# Interface mutations in a minibinder against a DUF523 protein

The starting design is a 79-residue minibinder that rests its first and third helices against a DUF523 domain-containing protein from Euryarchaeota. All structures and binding effects described here come from computational prediction, not laboratory measurement.

Target sequence: MKRSRKIIFVSHCLINANSKALTSAKHKAYYEGIVEKILQNDVGIIQAPCPELMYGVDRPPMNKEFYDTPEYRKCCRDIIDYLIGLYEIYSESRYRILGFVGIEGSPTCGVSTTHITVSGETKKVKGKGVFIEELEKKCMKEGIDLKIRDQDDIDELLRVET

Starting design: GQRELARRFQRAYRKLYLAEGEELEKAARELVEAAKDFARPSEDKKAVAGVLIQTINLLKKRGAYEEAQEIKDFYERLQ

On binder helix 1, Phe9, Gln10, Tyr13 and Arg14 line the target stretch from Tyr55 to Met62, mostly loop, while Tyr17 meets target Leu22 and Thr23. On helix 3, Lys46 lies against target Glu65, Ile53 against target Thr117 and Gly120, and Gln54 against target Pro61. Residues belong to the binder unless marked as the target's.

## Helix 1 at the target's proline pair

The first candidate, with Phe9 to Met, Tyr13 to Arg, Tyr17 to Trp and Asp44 to Glu, is predicted to bind less tightly than the starting design. It has no reliable docked position. Phe9 and Tyr13 originally cover target Pro60 to Met62, and aromatic rings stack well on proline, so their loss may contribute.

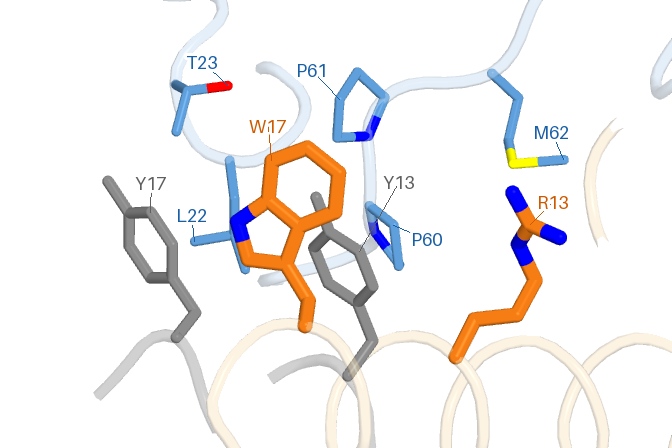
Tyr13 to Arg and Tyr17 to Trp, with old side chains gray, new ones orange, and target Leu22, Thr23 and Pro60 to Met62 blue. Dashes in these pictures mark polar contacts in a single prediction; the text follows the consensus of the predictions, so the two can differ.

The next candidate combines Arg8 to Ser with Tyr13 to Met, which hurts predicted binding and leaves the placement uncertain. Arg8 has no stable target contact, so suspicion falls on position 13, where flexible methionine may poorly replace a ring against target Leu22, Pro60 and Pro61.

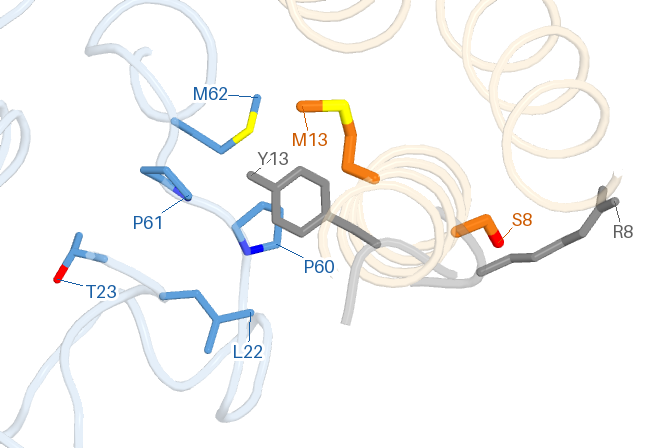
Tyr13 to Met and Arg8 to Ser, with target Leu22, Pro60 and Pro61.

With Arg7 to Ile, Tyr13 to Met, Arg14 to Tyr and Ile53 to Leu, computed binding goes down. No dependable complex emerges. Besides the Tyr13 ring, this candidate gives up the charge that pairs Arg14 with target Asp58.

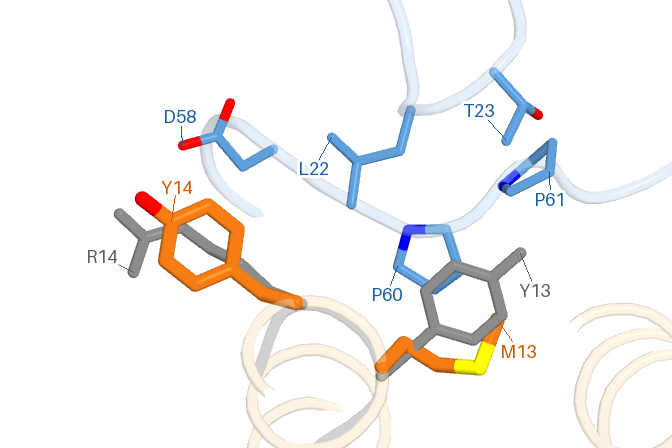
Arg14 to Tyr and Tyr13 to Met, overlaid on the earlier pose near target Leu22, Asp58 and Pro60.

With Tyr13 to Trp and Gln54 to Leu in place, the binder is expected to underperform the starting design. Its position is again unresolved. Leucine cannot reproduce the Gln54 hydrogen bond to the backbone of target Pro61, and tryptophan may be too bulky. Every candidate so far replaces Tyr13, suggesting that tyrosine fits particularly well, although none changes it alone.

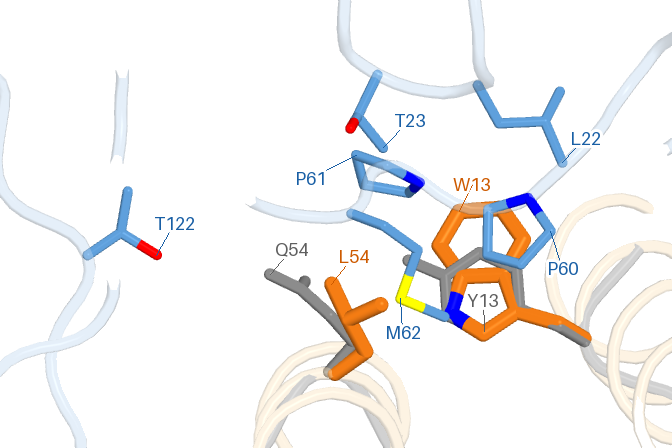
Tyr13 to Trp and Gln54 to Leu, overlaid on the earlier pose near target Pro60, Pro61 and Met62.

## The surface around target Tyr55 and Phe66

If Gln10 to Met, Asp44 to Ser, Gly50 to Ser and Val51 to Ala are made, binding is predicted to improve greatly. Gln10 hydrogen bonds to the target backbone at Tyr55 and Val57, whereas Met10 nestles among target Tyr55, Arg59, Met62 and Phe66, largely nonpolar surroundings that plausibly suit it. Ser50 meets target Glu65, Ala51 meets target Phe66, and Ser44 makes no lasting contact.

The binder also shifts, bringing Arg3 onto target Met54 and Glu71 and Ala6 onto target Tyr55, while Tyr13 leaves target Leu22 and Pro61. No single mutation can take the credit, and all four carry forward in the best design so far.

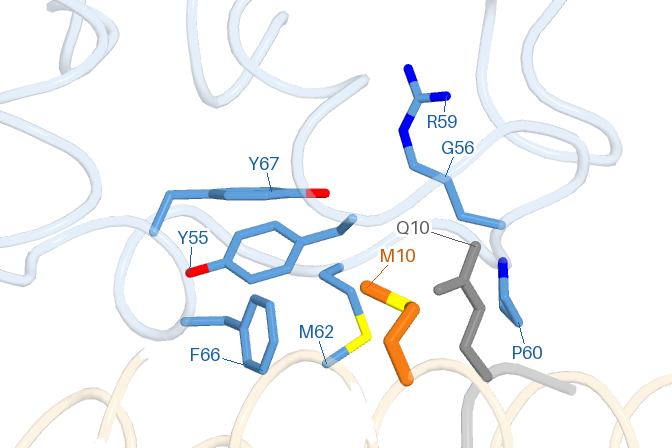
Gln10 to Met among target Tyr55, Arg59, Met62 and Phe66.

If Ala6 to Ile with Leu18 to Val is tested, it is expected to come out behind the best design so far. Ile6 keeps target Tyr55 and reaches target Phe66, but Val18 loses target Leu22. Phe9 also leaves target Phe66, and Met10 and Tyr13 leave target Met62, so the branched isoleucine may displace its neighbours.

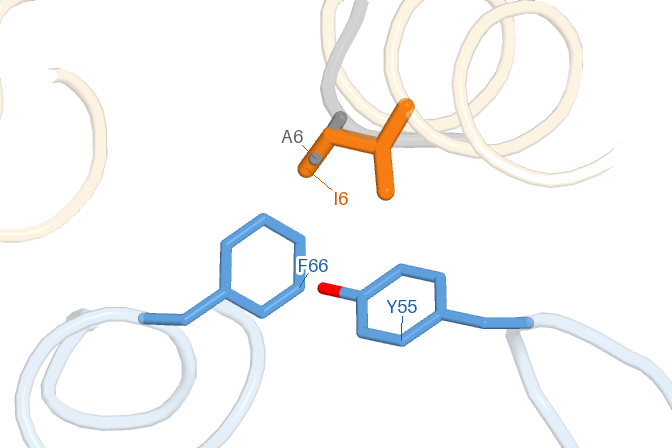
Ala6 to Ile beside target Tyr55 and Phe66.

The mutant with Arg3 to Pro, Arg7 to Phe, Phe9 to Ala and Ile53 to Lys is predicted to bind far more weakly than the best design so far. It cannot be placed reliably. The original arginines engage target Met54, Phe9 touches target Phe66, and Ile53 covers target Thr117 and Gly120, so several supports change at once. Proline may also disturb helix 1.

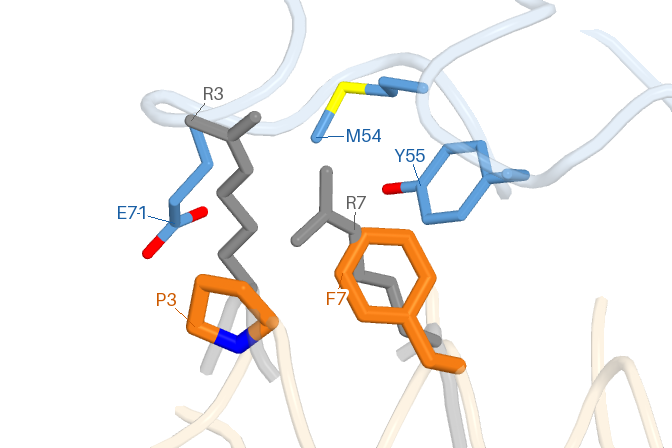
Arg3 to Pro and Arg7 to Phe near target Met54, Tyr55 and Glu71.

## The interface margins and helix 2

Another candidate pairs Arg14 to Ala with Phe38 to Tyr, which helps predicted binding, and both mutations are kept. Arg14 rests on target Asp58 and Pro60, no longer forming its original salt bridge, while Ala14 only grazes that loop. Either ring at position 38 contacts target Phe66. The gain may reflect closer seating nearby, as Phe9, Met10 and Ser50 add target Met62, Pro60 and Phe66, respectively.

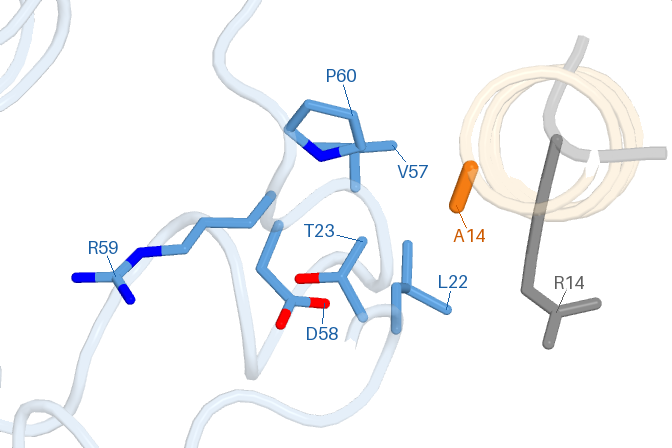
Arg14 to Ala beside target Leu22, Asp58, Arg59 and Pro60.

With Tyr17 to Met and Tyr38 to Phe, modelled binding drops sharply. Tyr17 has no persistent contact at this stage, Met17 only brushes target Thr23, and Phe38 still meets target Phe66. These contacts do not explain the loss.

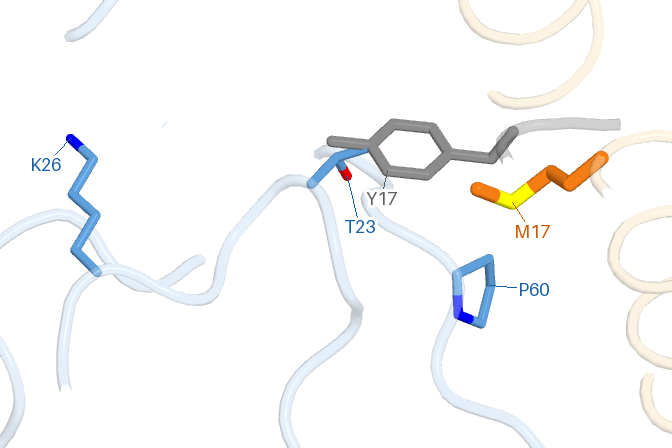
Tyr17 to Met with target Thr23, Lys26 and Pro60.

With Gln2 to Glu and Ala49 to Lys in place, the binder is predicted to outperform the best design so far, and both are retained. The direct contacts offer no reason: Glu2 approaches the like charge of target Glu71, and position 49 makes no stable contact before or after. The benefit may be indirect, since Ser50 trades packing against target Phe66 for a hydrogen bond to target Thr117.

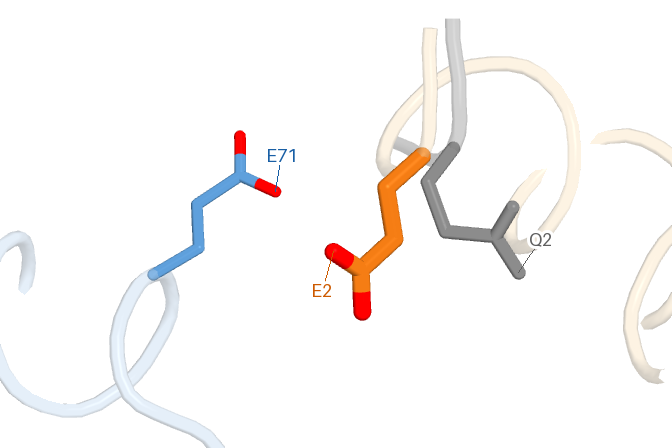
Gln2 to Glu beside target Glu71.

Making Tyr13 to Phe, Ala14 to Arg, Ser44 to Tyr and Ala64 to Leu is expected to compromise binding severely. Arg14 regains target Asp58 and Tyr44 covers target Thr69 and Pro70, while Leu64 stays off the interface. However, Phe13 loses target Met62 and Ser50 loses its hydrogen bond, suggesting that added peripheral contacts do not compensate for central ones.

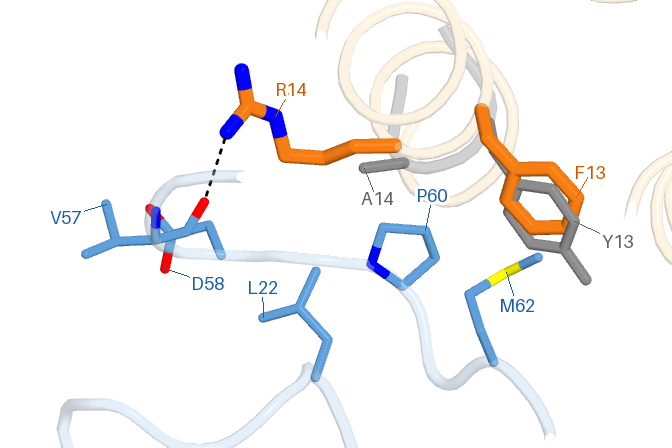
Ala14 to Arg and Tyr13 to Phe near target Asp58, Pro60 and Met62.

## Helices 1 and 3 around target Met62 and Thr117

A candidate with Phe9 to Ile and Tyr38 to Glu is predicted to finish far behind the best design so far. No trustworthy placement results. Both original rings contact target Phe66, and Phe9 also covers target Met62. A smaller branched chain and a carboxylate probably suit this hydrophobic patch poorly.

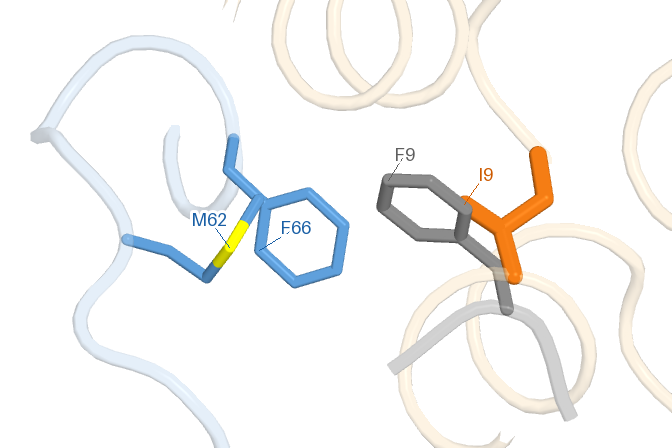
Phe9 to Ile beside target Met62 and Phe66.

The mutant with Glu2 to Leu, Arg7 to Thr, Tyr38 to Phe and Ser50 to Thr is expected to bind less tightly than the best design so far. Leu2 removes the like charge near target Glu71, and Phe38 keeps target Phe66. Two lost hydrogen bonds may matter more: short Thr7 misses the backbone of target Met54, and branched Thr50 misses target Thr117.

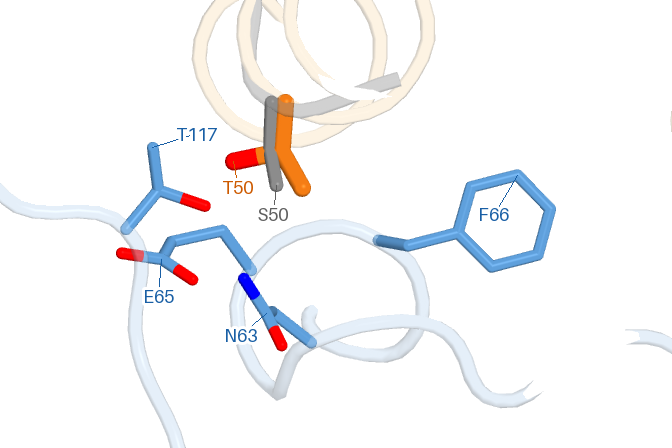
Ser50 to Thr with target Asn63, Glu65, Phe66 and Thr117.

Combining Phe9 to His with Ser50 to Gln greatly hurts computed binding. The more polar His9 loses target Met62 and Phe66. Gln50 spreads across target Asn63, Glu65 and Phe66 but lacks the bond to target Thr117, which may require serine's compact shape.

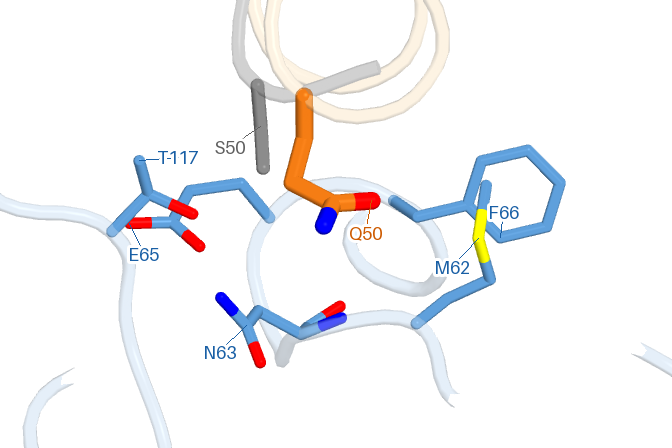
Ser50 to Gln among target Asn63, Glu65, Phe66 and Thr117.

With Arg7 to Leu, Met10 to Gln, Ala51 to Leu and Ile53 to Leu, predicted binding falls steeply. Leu7 cannot hydrogen bond to target Met54, Gln10 loses target Tyr55 and Arg59, and Leu53 exchanges target Thr117 and Gly120 for target Ser119. Leu51 still meets target Phe66, but its bulk may shift helix 3, since Ala47 leaves that ring and Gln54 replaces Ser50 in bonding to target Thr117.

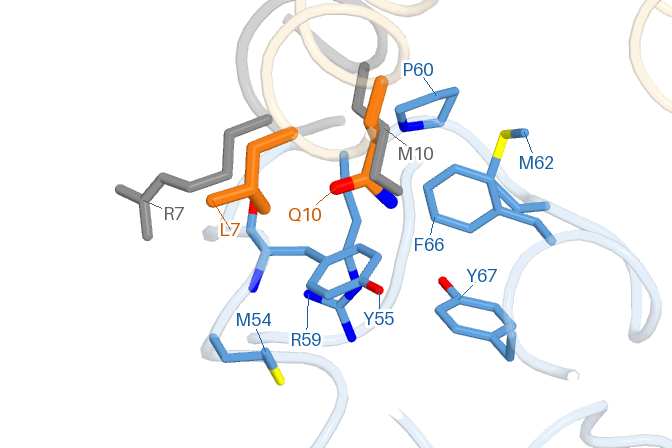
Met10 to Gln and Arg7 to Leu near target Met54, Tyr55, Pro60 and Phe66.

## The assembled interface

The best design overall carries Gln2 to Glu, Gln10 to Met, Arg14 to Ala, Phe38 to Tyr, Asp44 to Ser, Ala49 to Lys, Gly50 to Ser and Val51 to Ala. Its interface is modelled with confidence, and its predicted binding far exceeds that of the starting design.

Final design: GERELARRFMRAYAKLYLAEGEELEKAARELVEAAKDYARPSESKKAVKSALIQTINLLKKRGAYEEAQEIKDFYERLQ

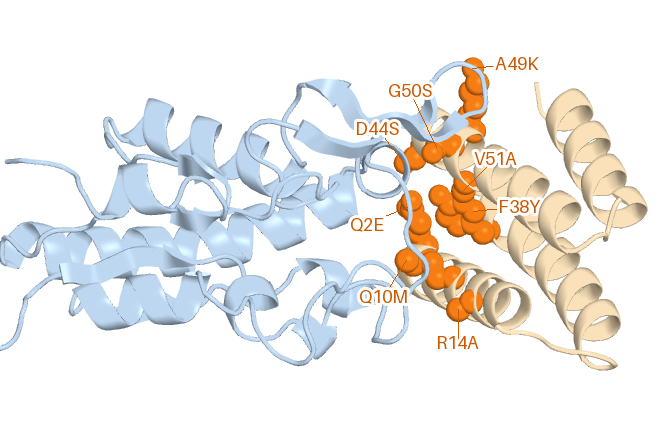
The final complex, with the target pale blue, the binder pale orange and side chains that differ from the start as orange spheres.

The predictions favor a binder that covers target Tyr55, Pro60, Met62 and Phe66 with flexible, nonpolar Met10 and the aromatic rings of Phe9, Tyr13 and Tyr38, flanked by small alanines at 6, 47 and 51. Ile53 extends the packing to target Thr117 and Gly120. Hydrogen bonds surround this centre, from Arg7 to the backbone of target Met54, Ser50 to target Thr117, Gln54 to the backbone of target Pro61 and Asn63, and Tyr17 to target Thr23.

Because the mutations come in groups, each preference is an inference. Taken together, the predictions favor keeping the rings at 9, 13, 17 and 38, and avoiding extra bulk at 6, 50 and 51, new charge against target Phe66, and peripheral contacts gained at the expense of the centre.